Biochemist: Which surface of the target does this nanobody cover? The target is a MerR-family DNA-binding transcriptional regulator from Pseudonocardia, possibly just one domain of it.

Target sequence: MSDDGSVSIGQAAARSGVSAKAIRLYEARGLLPTTARTATGHRVFDAGDLEVLNFITRAKSAGLRLSEIKTVLEIQRAGRAPCGHVLGLLDDRVAEIDSTMRSLSTLRQRIIELRDRTDRGLEQSGLCSILSAADPSDGLDDDGRAR

Starting nanobody: QVQLVESGGGLVQAGGSLRLSCAASGNIFNIDEMGWYRQTPGSQRELVATIDDDLKPDAGNTNYVDSVKGRFTISGDNAKNTVYLQMSSLKPEDTAVYYCNLFLFDLFTPKDLDYWGQGTQVTVSS

Predicted structure:
Amino acid sequence: MSDDGSVSIGQAAARSGVSAKAIRLYEARGLLPTTARTATGHRVFDAGDLEVLNFITRAKSAGLRLSEIKTVLEIQRAGRAPCGHVLGLLDDRVAEIDSTMRSLSTLRQRIIELRDRTDRGLEQSGLCSILSAADPSDGLDDDGRAR
Amino acid sequence: QVQLVESGGGLVQAGGSLRLSCAASGNIFNIDEMGWYRQTPGSQRELVATIDDDLKPDAGNTNYVDSVKGRFTISGDNAKNTVYLQMSSLKPEDTAVYYCNLFLFDLFTPKDLDYWGQGTQVTVSS
Repeated sequence: MSDDGSVSIGQAAARSGVSAKAIRLYEARGLLPTTARTATGHRVFDAGDLEVLNFITRAKSAGLRLSEIKTVLEIQRAGRAPCGHVLGLLDDRVAEIDSTMRSLSTLRQRIIELRDRTDRGLEQSGLCSILSAADPSDGLDDDGRAR
Repeated sequence: QVQLVESGGGLVQAGGSLRLSCAASGNIFNIDEMGWYRQTPGSQRELVATIDDDLKPDAGNTNYVDSVKGRFTISGDNAKNTVYLQMSSLKPEDTAVYYCNLFLFDLFTPKDLDYWGQGTQVTVSS
């Protein structure tokens, strides 16, 4: 039996772990080349297509967006070395994560400060109104320290 | 988890304009595609427009059904996880419930995640 390595979309999905719907989306977005079809019009996928699907999976796991992955694939298909571009994308993602971590750290500190004020105010009646009444940026030590 | 909230529907005269808005909220990681679909009673939902994860339209990242090309424009705002459908030159045939859709393939639980809004009615009177 001559099997040229081409498979149906269902077989491509099974081998790659990517759903048929996602594979069709990747094709429509230009991540996969539009290639051979059967006489009945069904798409067939060769070993190169499966390699691209595996690459998409790895790139998504690394946090890349589909539009970024498309750009990397276009560089490679143009015969250029894509690794420099990939490194830039990874650097950008680290910077985004660092920015998010800083924002979360600030939020965490504001919550701790609010809770600390509540602990120090437990001796007063009306404890619940502390949460509804105060802007934390205004309601702390009035000796000129930044919060 | 993910919630989609549509707004901007209503009644408008033929030739008029509406702008639909869909804000996505919840634990959203890596949007693969967002879009608008519409449905009339007794029919299946019809694709209207889609936009990729960039949410900024340019050549090659949007798709429109032929009946709305030149009249409708999809766009978005990545910072707000929001997509818009600007509808112009509205016709009575555009009367439908419009649904927002968000799609992604989740690698951690390998499966399609397909989210839909509740729909917003657009009615175009002659």

Structural biologist: It covers helices and adjoining loops, in one stretch around S19 to R29 and another around K60 to S67. Basic side chains such as K21, R29 and K60 lie among nonpolar ones such as A22, L25 and L66. All structures and binding effects here are computed, and would take experiments to confirm. Numbering runs sequentially along each chain, without an antibody scheme. Mutated residues are always the nanobody's, and the partners I name are the target's.

Biochemist: The first step is D114N, in CDR3, where the aspartate forms a salt bridge with K21. What happens?

Structural biologist: The mutation is predicted to impair binding, and the nanobody no longer settles into a reliable position. Asparagine has nearly the same shape but no charge, so the attraction to K21 probably matters. We keep the starting design.

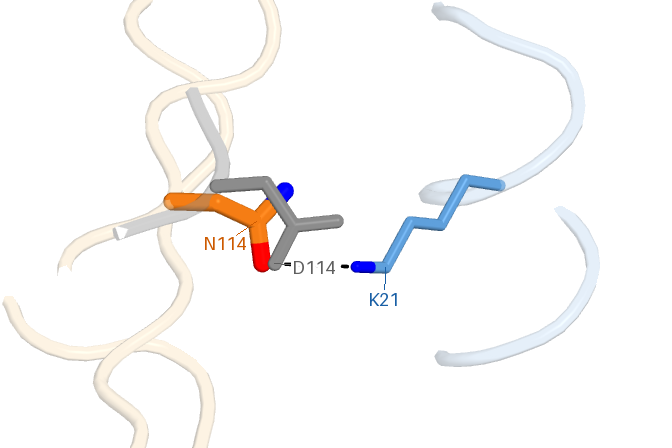
D114N beside the target's K21, with the old side chain gray, the new one orange and target residues blue. In every panel, a dashed line is a polar contact in that particular model; only those that persist from model to model count as bonds in the text.

Biochemist: What about F103D? That CDR3 phenylalanine rests against K21, A22 and L25.

Structural biologist: This variant is predicted to bind worse, with no dependable placement. A carboxylate might seem a good partner for K21, but it is costly to strip of water beside A22 and L25, which likely want a nonpolar neighbor. F103 stays.

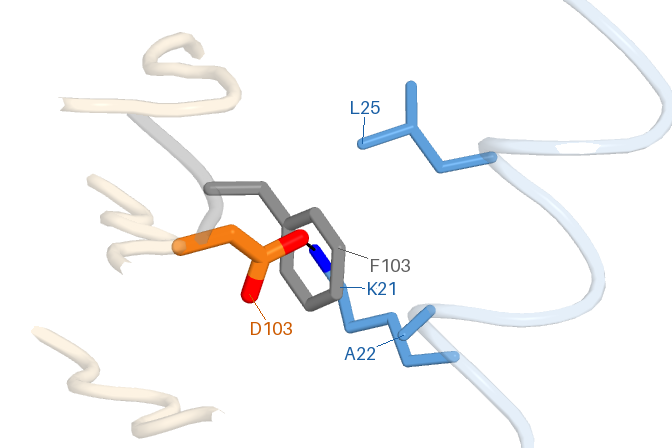
F103D with the target's K21, A22 and L25.

Biochemist: Next is N30Q/D52Y/D53E. In CDR1, N30 only grazes K60, G63 and R65. In CDR2, both aspartates form salt bridges with R29, and D53 also hydrogen-bonds to S67.

Structural biologist: Together they are predicted to improve binding, making this the best design so far. Q30 lies against R65 and hydrogen-bonds to R93, while Y52 covers L25 and R29. E53 reaches along R65 to hydrogen-bond with S67 and the backbone of L66. CDR3 shifts too: N101 finds K21, D112 pairs with K60, and F105 leaves V18, S19 and A22 to lean on K60. Broader packing may outweigh the lost R29 salt bridges, but no single mutation can take the credit.

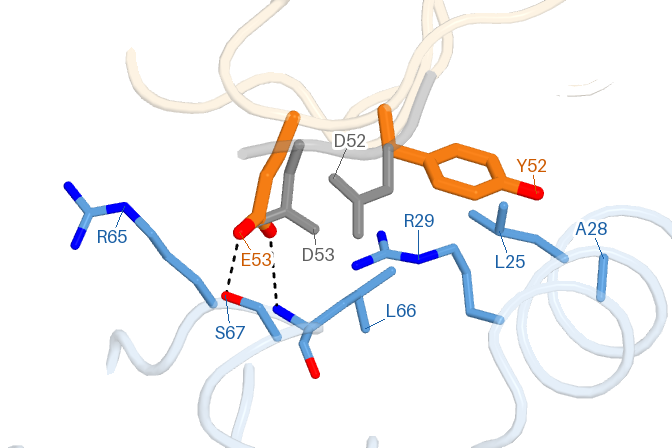
D52Y and D53E near the target's L25, R29, R65, L66 and S67.

Biochemist: On that background, does Q30L matter? It removes the amide of the glutamine that touches R65 and bonds to R93.

Structural biologist: Predicted binding is about the same. Leucine gives up those contacts and settles against G63, which suggests that the R93 hydrogen bond contributes little. Q30 remains.

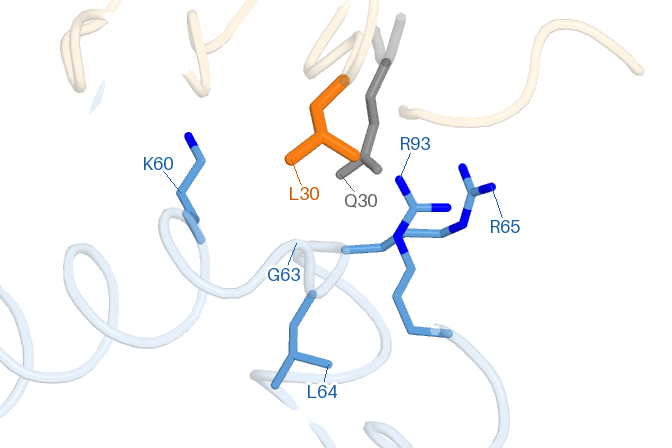
Q30L among the target's G63, R65 and R93.

Biochemist: How does N101R fare, given that this CDR3 asparagine hydrogen-bonds to K21?

Structural biologist: It is predicted to diminish binding sharply. The arginine puts a positive charge close to K21, and the nanobody's D114 loses its packing against that lysine. Repulsion is the likely cause, so we keep N101.

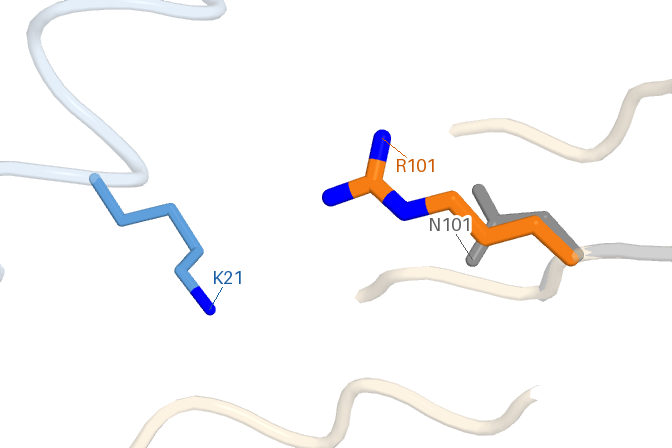
N101R near the target's K21, with the old binder laid onto the new pose.

Biochemist: Then F103L replaces the ring that contacts K21, A22 and L25.

Structural biologist: That is predicted to boost binding, and it becomes the best design so far. Leucine keeps A22 and L25 while letting go of K21. Nearby, F105 gains T57, and D112 trades its K60 salt bridge for closer contact with S19. Unlike aspartate, leucine preserves the nonpolar contact, and its smaller size may let CDR3 seat more comfortably.

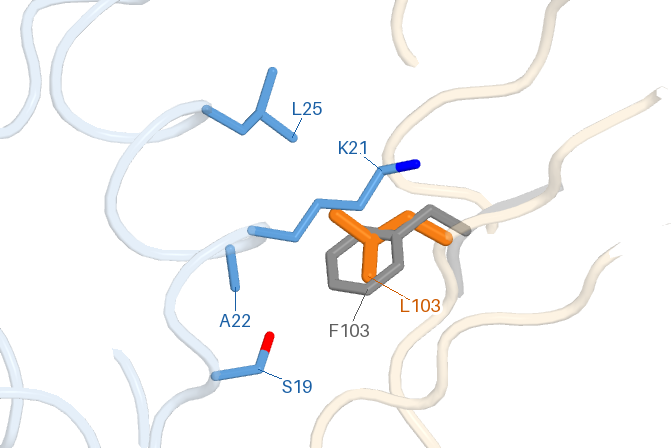
F103L beside the target's S19, K21, A22 and L25.

Biochemist: What of Q30N/Y52Q/F105L? At this point Q30 bonds to the backbone of L64, Y52 covers L25, R29 and L66, and F105 lies over T57, K60 and S61.

Structural biologist: The combination is predicted to bind far worse and yields no trustworthy arrangement, so it is dropped. Removing both aromatic rings plausibly costs much buried surface, though I cannot divide the blame among the mutations.

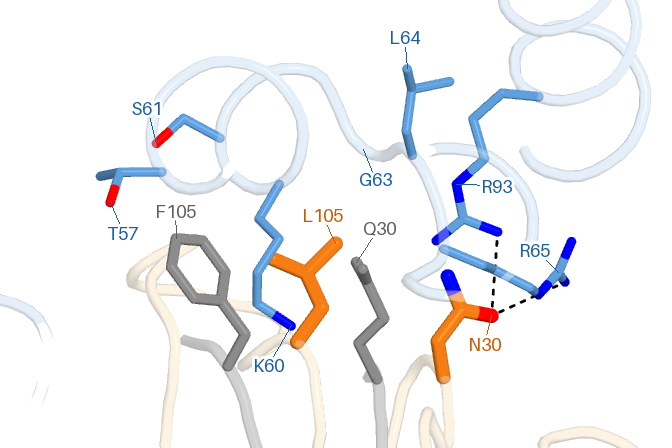
Q30N and F105L near the target's T57, K60, S61, L64 and R65.

Biochemist: And F29M, at a CDR1 residue with no consistent contact with the target?

Structural biologist: Binding is predicted to be essentially unchanged. Methionine finds no lasting partner either, so there seems little to gain or lose. We carry on with F29.

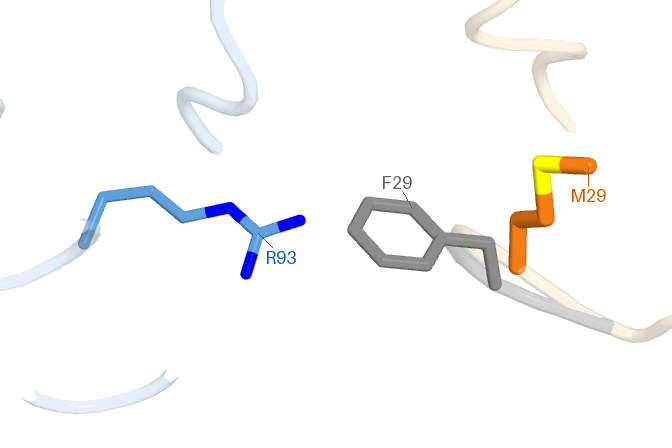
F29M with the target's R93.

Biochemist: Also in CDR1, D32 forms a salt bridge with K60 and touches L66. What does D32W do?

Structural biologist: It is predicted to impair binding severely, leaving the nanobody's position uncertain. Tryptophan removes the charge that pairs with K60 and adds a bulky ring that may not fit. Either could be responsible, and D32 stays.

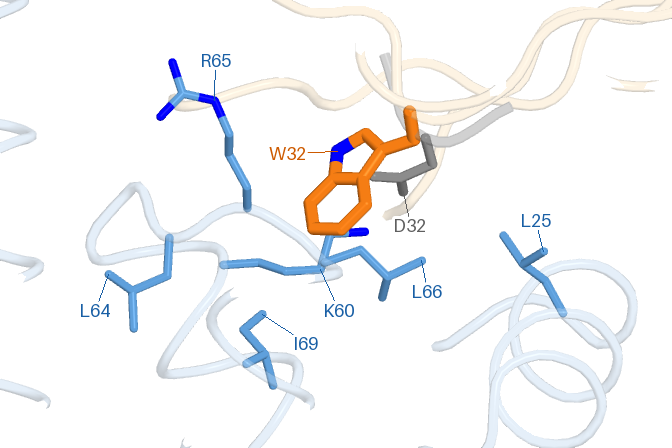
D32W near the target's L25, K60 and L66.

Biochemist: Back in CDR3, L107 rests against S61. How about L107F?

Structural biologist: The variant is predicted to bind about as well as before. The ring only brushes K60 and G63, while the nanobody's Q30 regains contact with R65. The extra bulk apparently finds no pocket to fill, and we retain leucine.

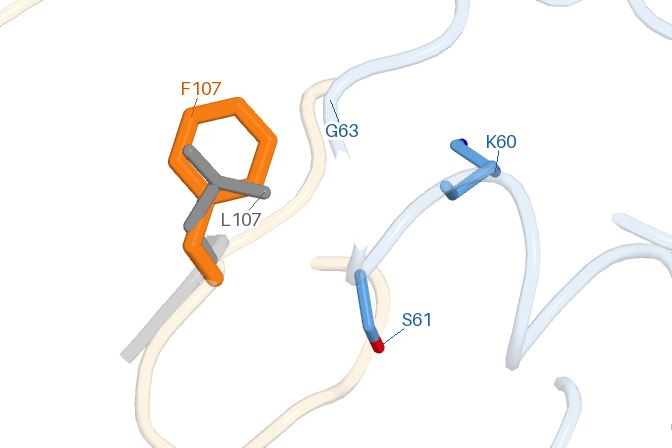
L107F beside the target's K60, S61 and G63.

Biochemist: The next step is D32Y/E53D/L103M. D32 has its K60 bridge and L66 contact, E53 bonds to S67 and the backbone of L66 and S67, and L103 touches A22 and L25.

Structural biologist: This set is predicted to diminish binding greatly, and no convincing complex emerges. Position 32 again trades its charge for a ring, which echoes D32W, but the shorter acid at 53 or the methionine could contribute. None is kept.

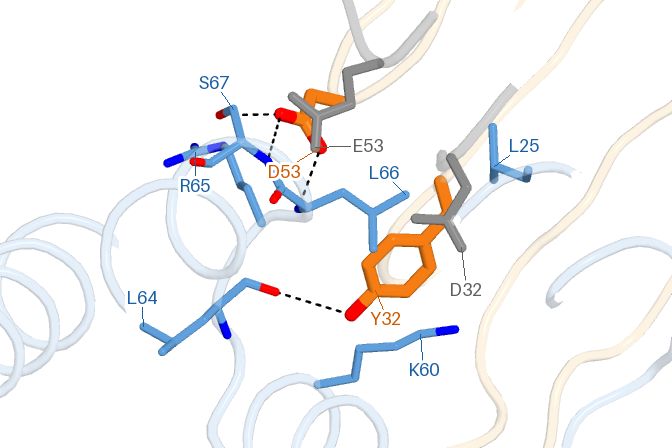
D32Y and E53D near the target's K60, R65, L66 and S67.

Biochemist: What about E53Q alone, at the glutamate that hydrogen-bonds to the L66 and S67 segment?

Structural biologist: It is predicted to bind much worse. Yet glutamine keeps those hydrogen bonds and lies against R65, L66 and S67, while the nanobody's D112 swaps a bond to S19 for a bridge to K60. The contacts alone don't explain the loss. Perhaps a charged carboxylate is the stronger partner for backbone NH groups at the start of a helix, especially near R65. E53 stays.

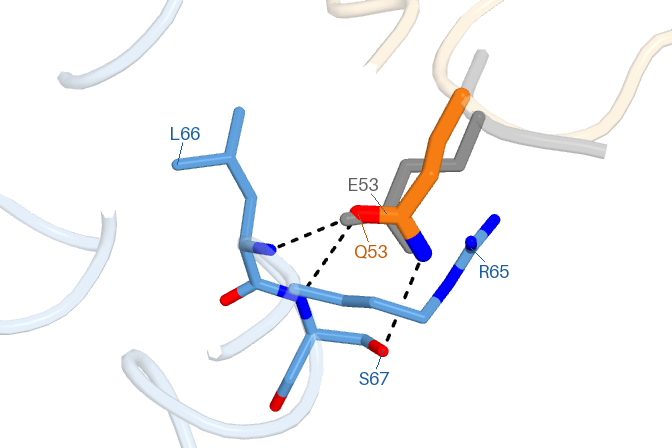
E53Q against the target's R65, L66 and S67.

Biochemist: N101D changes the asparagine that bonds to K21 into an acid. What follows?

Structural biologist: No appreciable change in binding is predicted. Aspartate does form a salt bridge with K21, but the cost of shedding water may cancel the gain, particularly as D114 already serves that lysine. So this position accepts an amide or an acid, unlike arginine, and we keep N101.

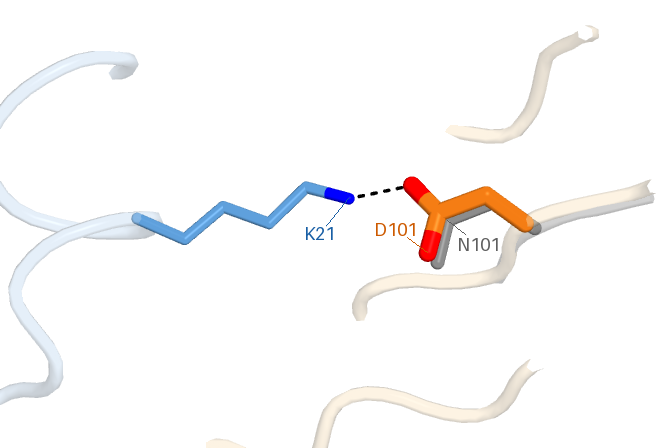
N101D beside the target's K21.

Biochemist: And E53R, at the same glutamate that holds L66 and S67?

Structural biologist: That mutation is predicted to impair binding heavily, with no well-defined placement, and is discarded. A long, positive side chain probably suits neither the backbone NH groups nor nearby R65. Together with E53Q, it points to a need for negative charge here.

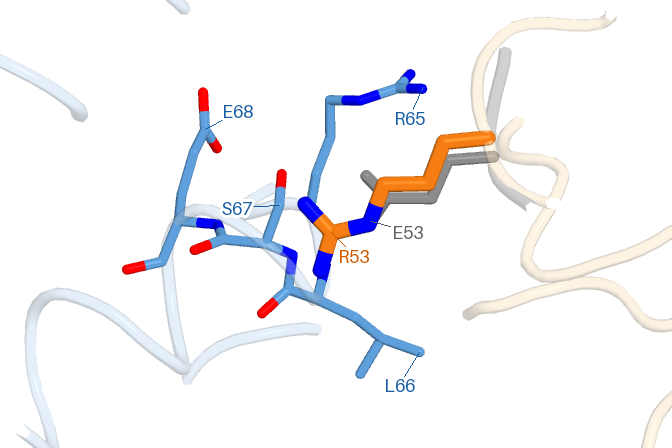
E53R near the target's R65, L66, S67 and E68, with the variant laid onto the earlier design's pose.

Biochemist: Now take Y52G/L103F/D112E. Y52 covers L25, R29 and L66, L103 meets A22 and L25, and D112, in CDR3, bonds to S19 and touches A22.

Structural biologist: The result is predicted to bind worse, so the best design so far stands. Glycine hardly reaches R29, F103 takes up K21 again, and E112 extends past A22 to hydrogen-bond with Y26. The nanobody's E33 and D54 gain salt bridges to R29 and R65, and the backbone bond to R29 passes from its G60 to its D32. Losing the tyrosine and reversing F103L probably outweigh these gains, though the glutamate's own effect is unknown.

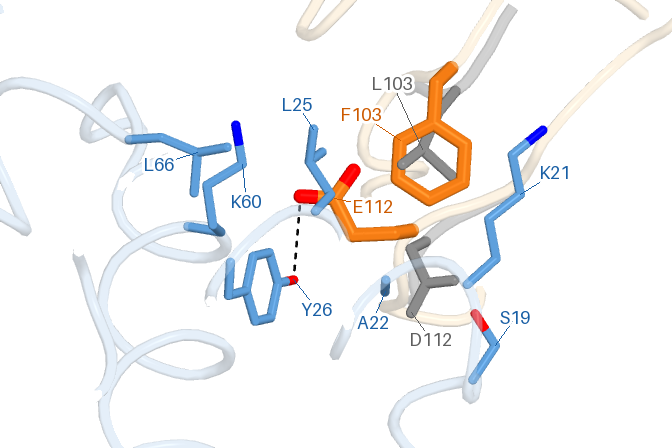
L103F and D112E near the target's S19, K21, A22, L25 and Y26.

Biochemist: What does Y52E do by itself to that cover over L25, R29 and L66?

Structural biologist: It is predicted to diminish binding substantially. Glutamate forms a salt bridge with R29 but abandons both leucines. The nanobody's G60 also loses its bond to R29, and D112 loosens from S19. This spot seems to value a broad ring over a complementary charge, consistent with the variants carrying aspartate, glutamine or glycine here. We keep Y52.

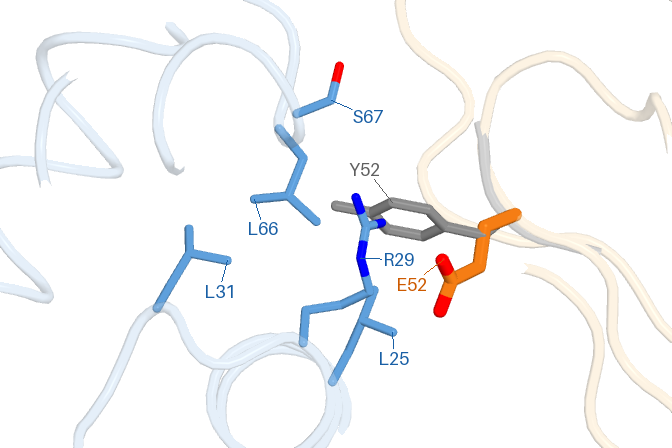
Y52E with the target's L25, R29 and L66.

Biochemist: Next comes D112W. The aspartate touches A22 and hydrogen-bonds to both the side chain and backbone of S19.

Structural biologist: This is predicted to improve binding, and we adopt it as the best design so far. Tryptophan leaves S19, nestles among A22, Y26, K60 and L66, and hydrogen-bonds to Y26. Q30 moves from L64 to bond with K60 and the G63 backbone, while D32 releases L66 and L103 releases A22. The indole likely fills a largely nonpolar hollow that aspartate could not, while its NH offers a polar link.

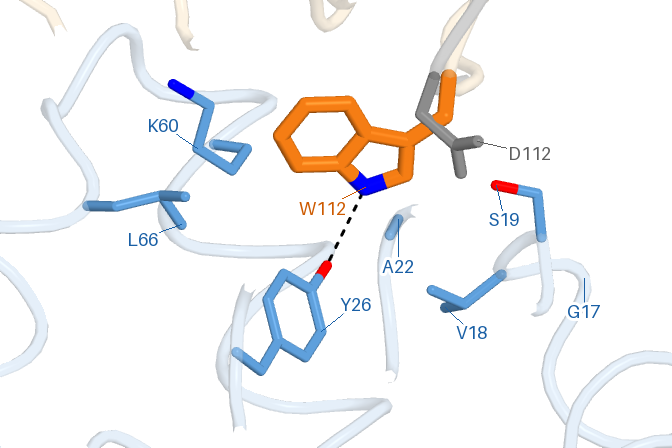
D112W among the target's S19, A22, Y26, K60 and L66.

Biochemist: With that in place, what does L107T do where the leucine touches S61?

Structural biologist: Predicted binding holds about level. Threonine touches S61 as well. Since a larger ring and a smaller polar residue both make little difference, this is probably a permissive edge of the interface. L107 remains.

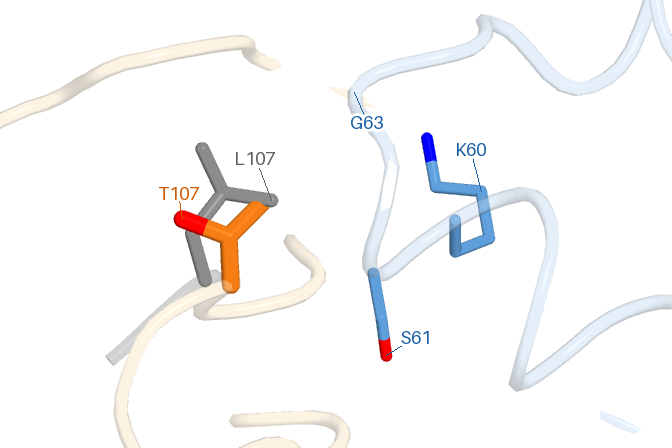
L107T beside the target's K60, S61 and G63.

Biochemist: Which design comes out best overall?

Structural biologist: The one carrying N30Q/D52Y/D53E/F103L/D112W. It is predicted to bind far better than the starting nanobody, with a confidently modelled interface.

Final nanobody: QVQLVESGGGLVQAGGSLRLSCAASGNIFQIDEMGWYRQTPGSQRELVATIYEDLKPDAGNTNYVDSVKGRFTISGDNAKNTVYLQMSSLKPEDTAVYYCNLLLFDLFTPKWLDYWGQGTQVTVSS

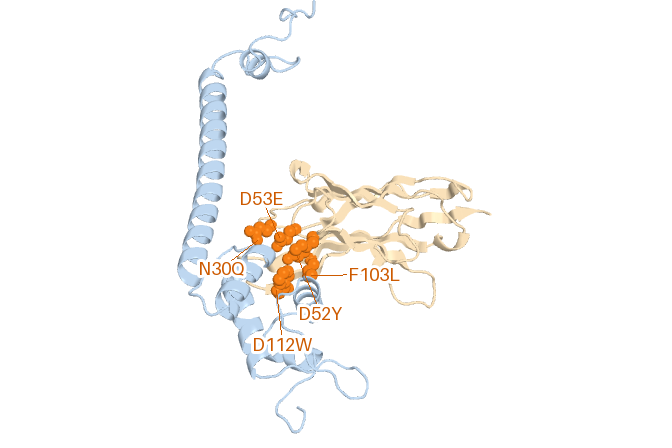
The whole final complex, with the target pale blue, the binder pale orange and side chains that differ from the start as orange spheres.

Biochemist: So what does this target want from a binder?

Structural biologist: The predictions favor nonpolar cover ringed by well-placed acids. The cover comes from tyrosine at 52 over the target's L25, R29 and L66, a compact leucine at 103 by K21 and L25, and tryptophan at 112 between A22, Y26, K60 and L66. F105 adds contact with T57, K60 and S61, although it is never changed alone. The favored acids are D32 facing K60, D114 facing K21, and E53 at the backbone of L66 and S67. Positions 29, 30 and 107 tolerate the single swaps tried, and 101 takes asparagine or aspartate.

The predictions argue against neutralizing the acids at 53 and 114, placing a bulky ring at 32, or putting arginine at 53 or 101. They also disfavor acids at 52 and 103: even on this basic surface, a negative charge appears to be a poor substitute for a side chain that covers the target's leucines.